# Fitting a minibinder to a basic, loop-rich face of RlpA

The site considered here is rich in arginine and lysine, is built largely from loops and strands, and offers only a few hydrophobic side chains. A binder must accommodate those charges and repay the cost of stripping water from polar groups. The target is a probable endolytic peptidoglycan transglycosylase, RlpA, from Chitinophaga.

Target sequence: MLTGKAGREHTGDEVTVVVPEKKKETGARGVASYYADKFNGRLTANGEVFSNSKMTAAHNTLPLGTYVKVTNLRNGHSVIVRITDRLHRENTRIIDLTKAAARKLGFLTRGLTRVRVETI

Starting 71-residue minibinder: PPYYPPKYEPLDPDQIEKYVKLYKMYKAMLKAGVSEDDPDILDMKEILEDLMKNNPKMFKVMMKKAKKEMQ

The predicted pose of the binder on its target:
């Protein structure tokens, strides 16, 4: 009789600190960039004319027309943008913003930042 | 698709340039003595690691270009 005991289930009256686990985060995280000016005047996936002066963005899975809050994780700044476009599927960034949005988020010069994207 | 050139360009030069700039800044800050625990350093490191993991072809091209420019 060697092998042991197999305690299968440990139920108890123990009071554990129930850390409400991490649940799912309410927004997805990823890397953000912004459009080059060469895209000004082109049609986006939803048929609008693109402009780097608007508060819009590309995202691959959210429905076109969705509003999102984008938070720059480096500095805590946030903006609201409307999803109007798609990224090329080989791009791994979560979102590409207009320059106007990137400026308000405070990453225009750096060009790239980590963000959280939450639907509103 | 409205925003893509006719032939897919998985190695978008505008994006490569942004990553090269980020990498050069990352290395310059470390050379200047900024701590590896500095929040900006950690943020840039995560962005570069994300590229390496998820688009290694672009990462390789970016690194080659950055190293050449830093000579």
């Amino acid at each position: 009789m060697l092998t042991g005991k197999a305690g299968r289930e440990h139920t108890g009256d123990e009071v554990t600190v129930v850390v409400p686990e991490k649940k799912k985060e309410t927004g997805a995280r990823g890397v953000a960039s912004y459009y080059a000016d060469k895209f000004n005047g082109r049609l986006t996936a939803n048929g609008e004319v693109f402009s780097n002066s608007k508060m819009t963005a590309a995202h691959n899975t959210l429905p076109l027309g969705t509003y999102v809050k984008v938070t720059n994780l480096r500095n805590g700044h946030s903006v609201i943008v409307r999803i109007t476009d798609r990224l090329h599927r080989e791009n791994t960034r979560i979102i590409d913003l207009t320059k106007a949005a990137a400026r308000k988020l405070g990453f225009l010069t750096r060009g790239l930042t980590r963000v959280r994207v939450e639907t509103i | 698709p409205p925003y893509y050139p006719p032939k897919y360009e998985p190695l978008d030069p505008d994006q490569i340039e942004k990553y090269v700039k980020l990498y050069k800044m990352y290395k310059a800050m470390l050379k200047a003595g900024v701590s590896e625990d500095d929040p900006d350093i950690l943020d840039m490191k995560e962005i570069l690691e994300d590229l390496m993991k998820n688009n290694p072809k672009m990462f390789k091209v970016m690194m080659k270009k950055a190293k050449k420019e830093m000579q």

All structures and binding outcomes here were computed, and none was measured.

In the starting model, the binder's N-terminal loop ran past target Ala45 and His88. Helix 1 faced target Ser33, Tyr34, Lys38 and Leu112, while helix 2 reached Val31, Arg74, Arg110 and Arg114. Each step mutated the best design so far, called the current lead, and was compared with it. Mutations always refer to the binder.

## Step 1: Pro2Met/Glu46Asp

The Pro2Met/Glu46Asp variant was predicted to bind about as well as the starting design. Near the N-terminus, methionine gave up proline's contact with target Ala45. In helix 2, the shorter aspartate no longer packed against target Arg114 but kept the salt bridge, suggesting that charge mattered more than length there. Neither mutation was kept.

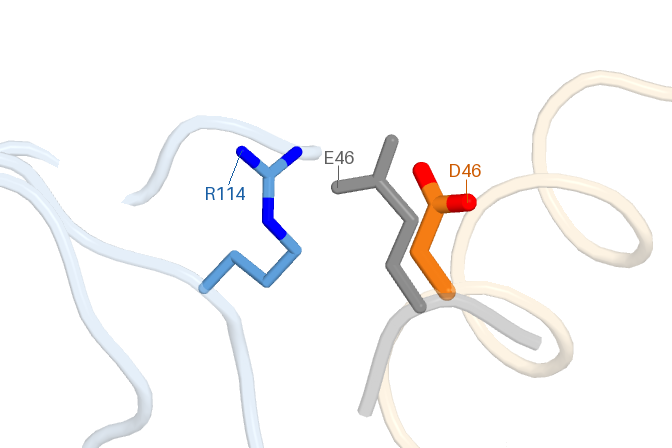
Glu46Asp beside target Arg114, with the old side chain gray, the new one orange and target residues blue. In every panel, a dashed line is a polar contact in that particular model; the text counts only contacts that most of the models share.

## Step 2: Tyr4Thr/Lys18Val

Tyr4Thr/Lys18Val gave what was likely a poorer binder than the current lead. Lys18 in helix 1 had hydrogen-bonded to target Ser33 and the Tyr34 backbone, whereas valine only rested against Gly111 and Leu112. Loop residue Tyr4 had merely grazed target Arg86 and Leu87, and threonine made no lasting contact.

The binder shifted and picked up contacts with target Tyr35, Asp85 and Leu87. Losing lysine's hydrogen bonds plausibly outweighed these, though the mutations were not tested separately. Both were discarded.

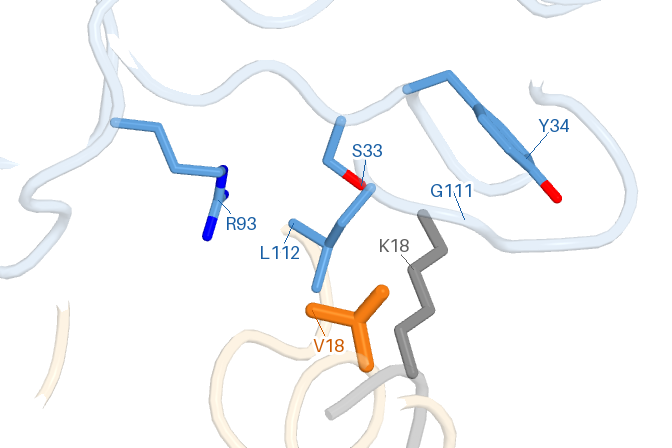
Lys18Val with target Ser33, Tyr34, Gly111 and Leu112.

## Step 3: Asn55Gln

Carrying Asn55Gln, the binder was predicted to be stronger than the current lead. Asn55, in the loop after helix 2, had only brushed target Glu90. Glutamine lay against target Asn91 and Thr92 and hydrogen-bonded to Thr92's side chain and backbone. An extra methylene apparently brought the amide within reach of these partners. This variant became the current lead.

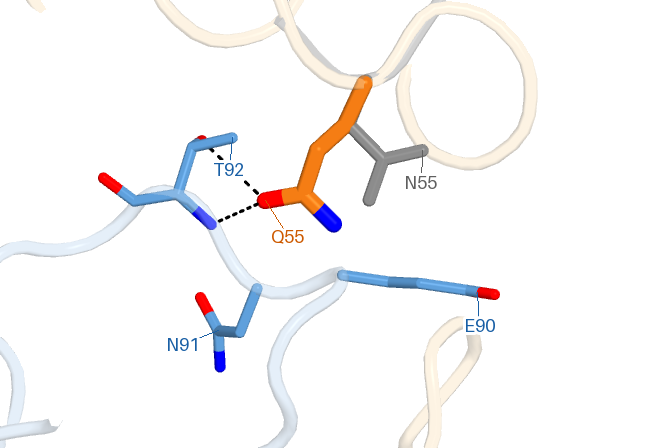
Asn55Gln near target Glu90, Asn91 and Thr92.

## Step 4: Met44Tyr

With Met44Tyr in place, modelled binding was far weaker than for the current lead. Methionine in helix 2 had leaned on target Arg110; tyrosine found no stable partner, and the binder docked differently. A rigid ring may not fit where a flexible chain did. Met44 stayed.

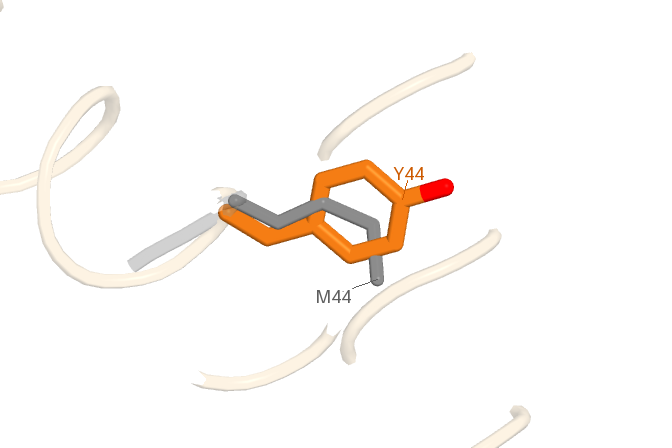
Met44Tyr, with the old binder superimposed on the new pose and no target residue near enough to draw.

## Step 5: Tyr8His

Predicted affinity after Tyr8His showed no real departure from the current lead. Histidine preserved this loop position's contact with target His88, adding contact with Leu87 and a hydrogen bond to the Arg86 backbone. Meanwhile, binder Met44 parted from target Arg110. The additional polar contact brought no net benefit, and the mutation was not kept.

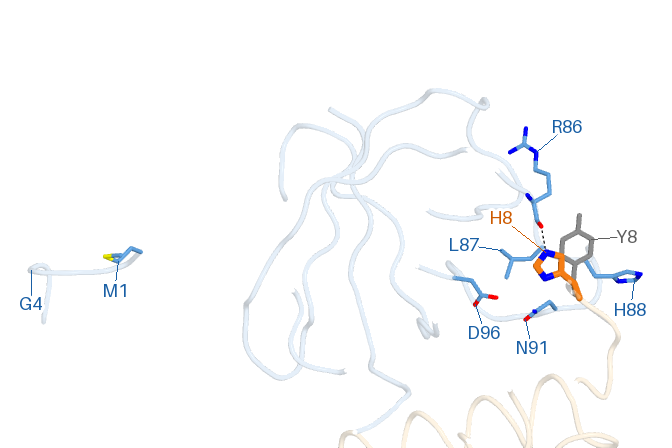
Tyr8His among target Arg86, Leu87, His88, Asn91 and Asp96.

## Step 6: Pro5Asn

Next to the current lead, the Pro5Asn variant was expected to bind equally well. Proline in the N-terminal loop had no persistent target contact, and asparagine only skimmed target Asp85, Arg86 and His88, presumably too lightly to matter. Pro5 remained.

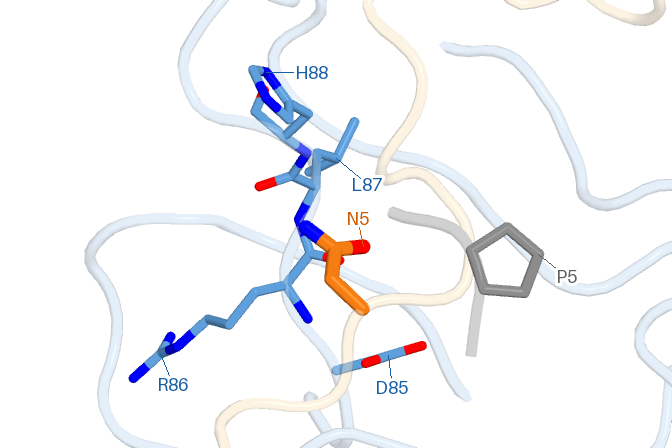
Pro5Asn near target Asp85, Arg86, Leu87 and His88, with the old binder overlaid on the new pose.

## Step 7: Asp12Tyr

Asp12Tyr likely made a much poorer binder than the current lead. Asp12, just before helix 1, had sat at the fringe of target Lys38. Tyrosine settled against target Phe39, but the binder moved: Tyr8, Pro10 and Asp14 lost contact with target His88, Glu90 and Ala36, respectively, although Gln55 gained a hydrogen bond to the Glu90 backbone. The aromatic contact apparently could not repay this disruption and the charge lost near Lys38. Asp12 was retained.

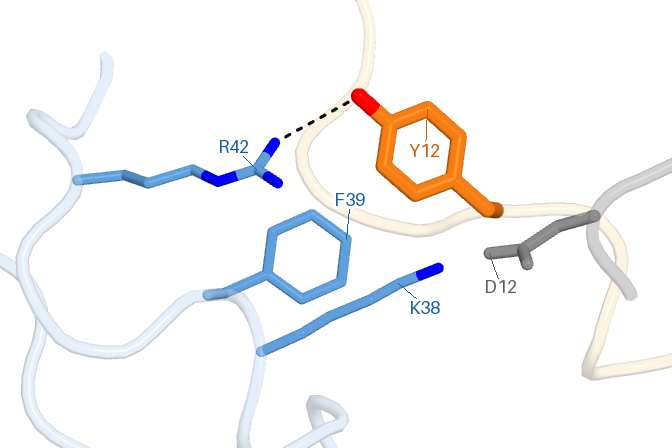
Asp12Tyr with target Lys38, Phe39 and Arg42.

## Step 8: Leu22Tyr/Asp43Asn

Carrying Leu22Tyr/Asp43Asn, the design was predicted to be far weaker than the current lead. Leu22 in helix 1 had nestled against target Arg110 and Leu112. Asp43 in helix 2 had touched target Arg74 and formed salt bridges with Arg110 and Arg114. The variant could not be placed reliably, so its contacts were unknown. Added bulk, lost charge or both could have been responsible, and the pair was dropped.

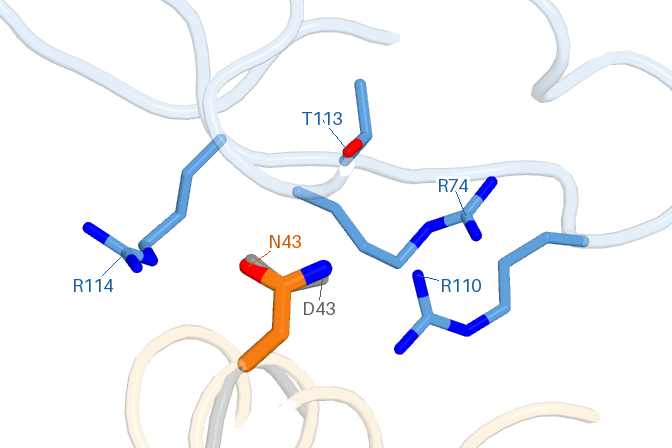
Asp43Asn with target Arg74, Arg110, Thr113 and Arg114, the variant superimposed on the earlier design's pose.

## Step 9: Glu46Asn

With Glu46Asn, computed binding fell far below that of the current lead. The neutral amide scarcely reached target Arg114, and binder Asp43 also lost its salt bridge to that arginine. The N-terminal loop's contacts rearranged around target His88 and Asp96. Because the similarly sized aspartate was tolerated in step 1, the missing negative charge was the likely cause. Glu46 stayed.

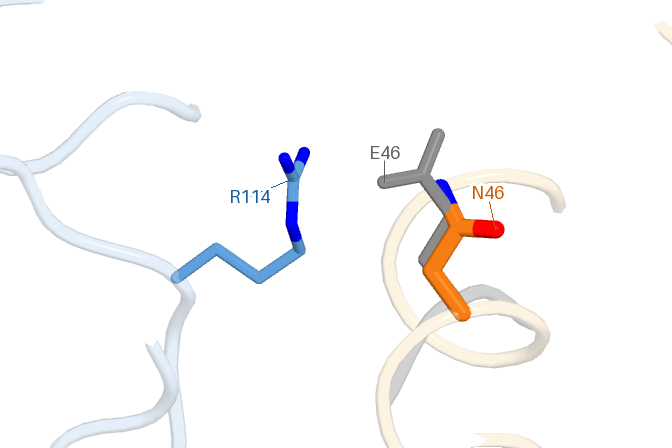
Glu46Asn beside target Arg114.

## Step 10: Tyr19Ile/Gln55Tyr

Tyr19Ile/Gln55Tyr brought a steep predicted decline from the current lead, leaving no trustworthy binding arrangement. The mutations replaced a helix 1 ring resting on target Leu112 and the amide that hydrogen-bonded to target Thr92. Step 3 suggested that the amide was valuable, but either change could have contributed. Neither was carried forward.

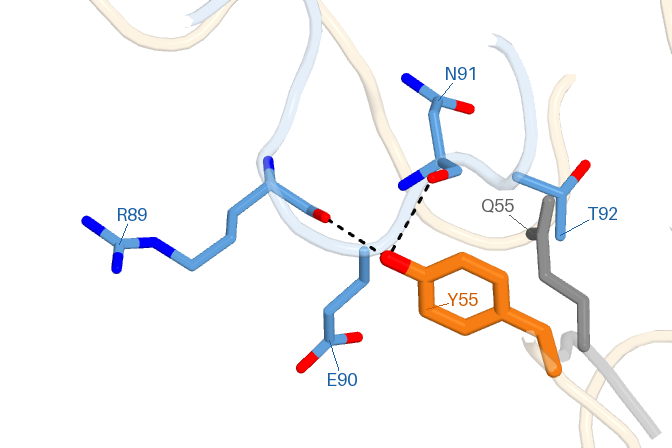
Gln55Tyr with target Arg89, Glu90, Asn91 and Thr92.

## Step 11: Asn54Ala

The Asn54Ala variant was predicted to bind much worse than the current lead. At the end of helix 2, alanine still touched target Thr92, as asparagine had. Elsewhere, binder Pro10 left target Glu90 and binder Asp50 left target Val31. These modest changes did not readily explain so large a drop. Asn54 was retained.

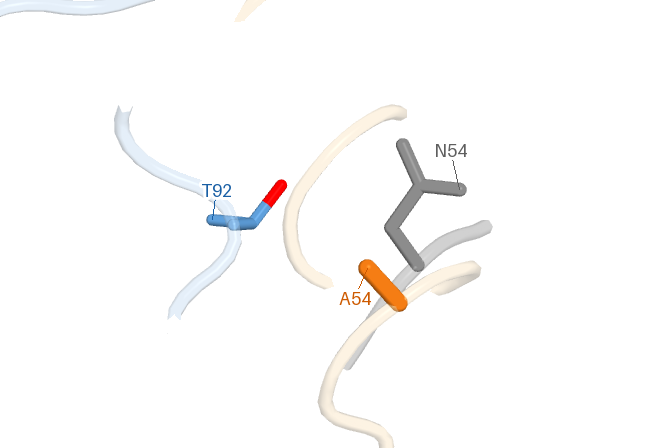
Asn54Ala beside target Thr92.

## Step 12: Asp14Pro

Asp14Pro was likely a far poorer binder than the current lead. Near the start of helix 1, aspartate had contacted target Ala36 and paired with Lys38. The variant had no dependable docked structure. Proline removed the charge and restricted the backbone, either of which might have unsettled this region. The mutation was discarded.

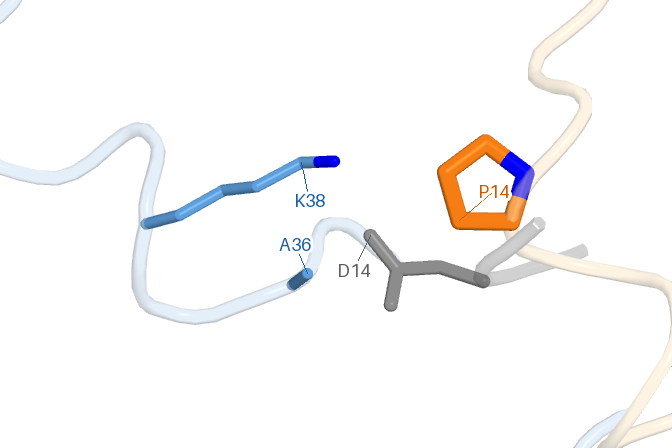
Asp14Pro near target Ala36 and Lys38, with the variant overlaid on the earlier design's pose.

## Step 13: Tyr8Leu/Lys18Leu

Carrying Tyr8Leu/Lys18Leu, the binder was modelled as weaker than the current lead. Leu8 only grazed target His88 and Asn91, although binder Tyr4 gained contact with target Ala45. Leu18 lay against target Tyr34 and Leu112 but could not supply lysine's hydrogen bonds. Together with step 2, this suggested that position 18 needed a polar tip, though neither step isolated it. The lead was unchanged.

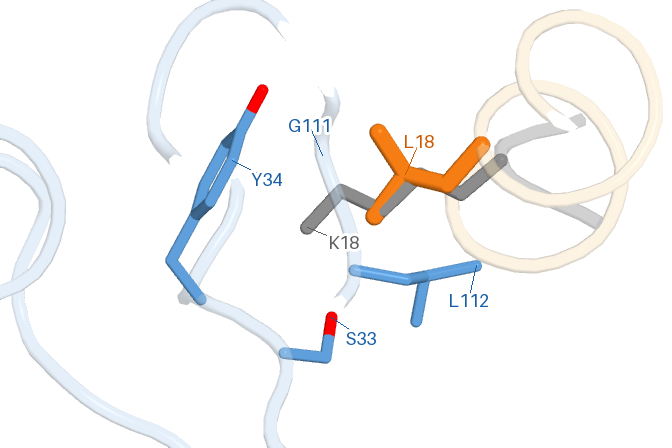
Lys18Leu with target Ser33, Tyr34, Gly111 and Leu112.

## Step 14: Pro10Tyr/Asp43Glu

With Pro10Tyr/Asp43Glu in place, predicted binding was stronger than for the current lead. In the N-terminal loop, proline had touched target Glu90, whereas tyrosine spread across His88, Glu90 and Asn91. Glu43 kept the salt bridge to target Arg110, traded the one to Arg114 for one to Arg74, and hydrogen-bonded to Thr113 and the Arg114 backbone.

Binder Tyr8, Asp40 and Met44 lost contacts with target His88, Arg74 and Arg110, respectively. The broader ring, the longer acid or both evidently more than compensated. The double mutant became the current lead.

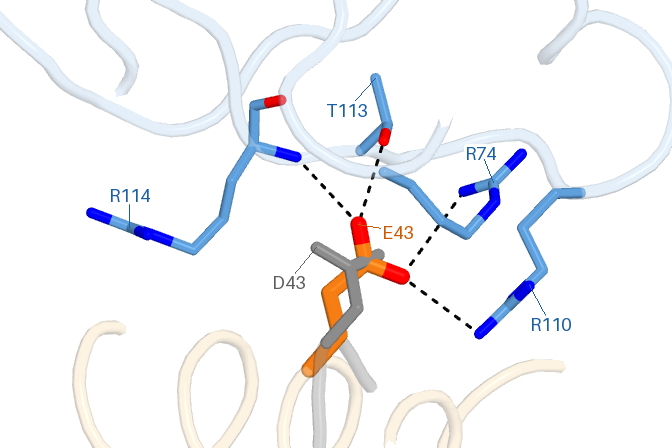
Asp43Glu among target Arg74, Arg110, Thr113 and Arg114.

## Step 15: Glu9Gly

Glu9Gly produced a predicted decline from the current lead. Both residues made only glancing contact with target His88, but neighboring binder Tyr10 lost its contact with target Asn91. Glycine may have loosened the loop that positioned this ring. Glu9 was kept.

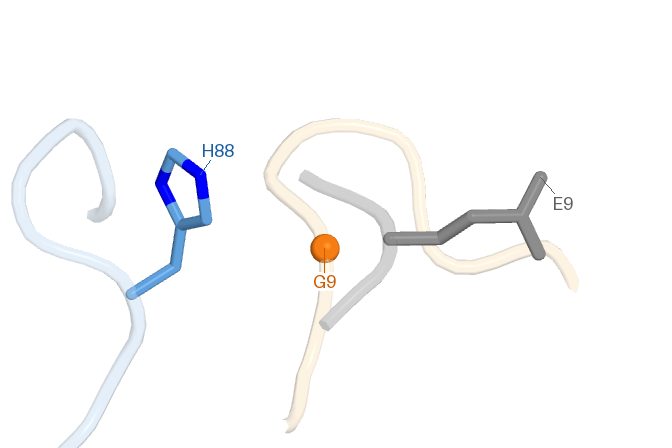
Glu9Gly beside target His88.

## Step 16: Pro1Gly

Next to the current lead, the Pro1Gly variant was expected to bind equally well. Neither residue engaged the target consistently, as might be expected at a free terminus. The mutation was not adopted.

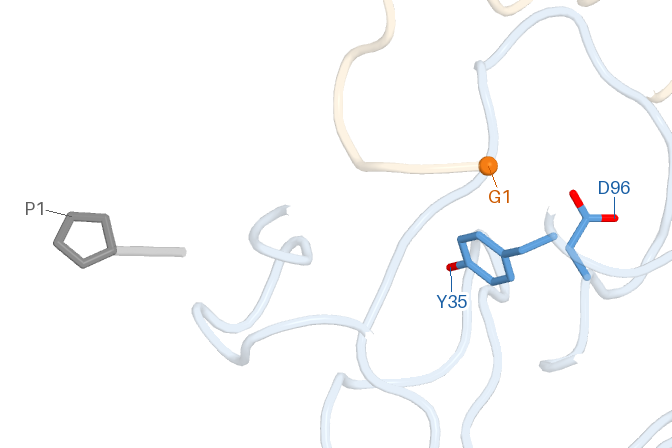
Pro1Gly with target Tyr35 and Asp96, the old binder superimposed on the new pose.

## What this target asks of a binder

The best design came from step 14 and carried Pro10Tyr/Asp43Glu/Asn55Gln. It was predicted to bind far better than the starting design, with a confidently modelled interface.

Final sequence: PPYYPPKYEYLDPDQIEKYVKLYKMYKAMLKAGVSEDDPDILEMKEILEDLMKNQPKMFKVMMKKAKKEMQ

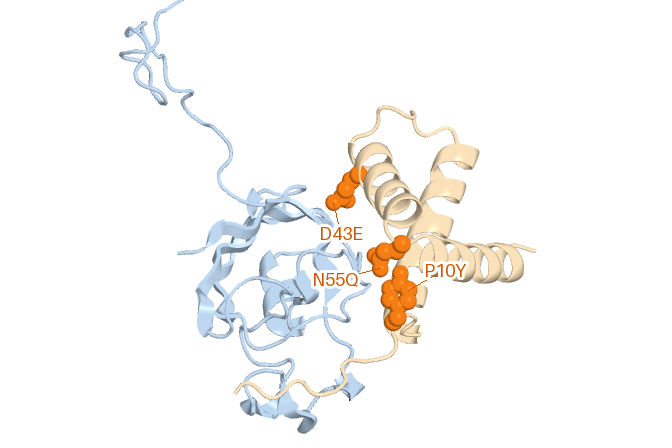
The final complex, with the target pale blue, the binder pale orange and side chains that differ from the start as orange spheres.

The predictions favor acidic binder residues opposite the target's positive charges: Asp40, Glu43 and Glu46 facing Arg74, Arg110 and Arg114, and Asp12 and Asp14 facing Lys38. The evidence for charge itself was clearest at position 46.

They also favor polar side chains long enough to reach their partners, notably Gln55 at target Thr92 and probably Lys18 at target Ser33 and Tyr34. In the final model, binder Tyr19 and Ile47 covered target Leu112, and binder Leu22 rested on target Arg110. Binder Tyr10 lay along target His88, Glu90 and Asn91, although its benefit was never separated from that of Glu43.

The predictions argue against neutralizing the tested acids, putting a purely hydrophobic residue at position 18, or introducing tyrosine at 12 or 44, glycine at 9 or alanine at 54. Positions 1, 2, 5 and 8 each tolerated a substitution without predicted gain, so a new contact alone was no assurance of a better design.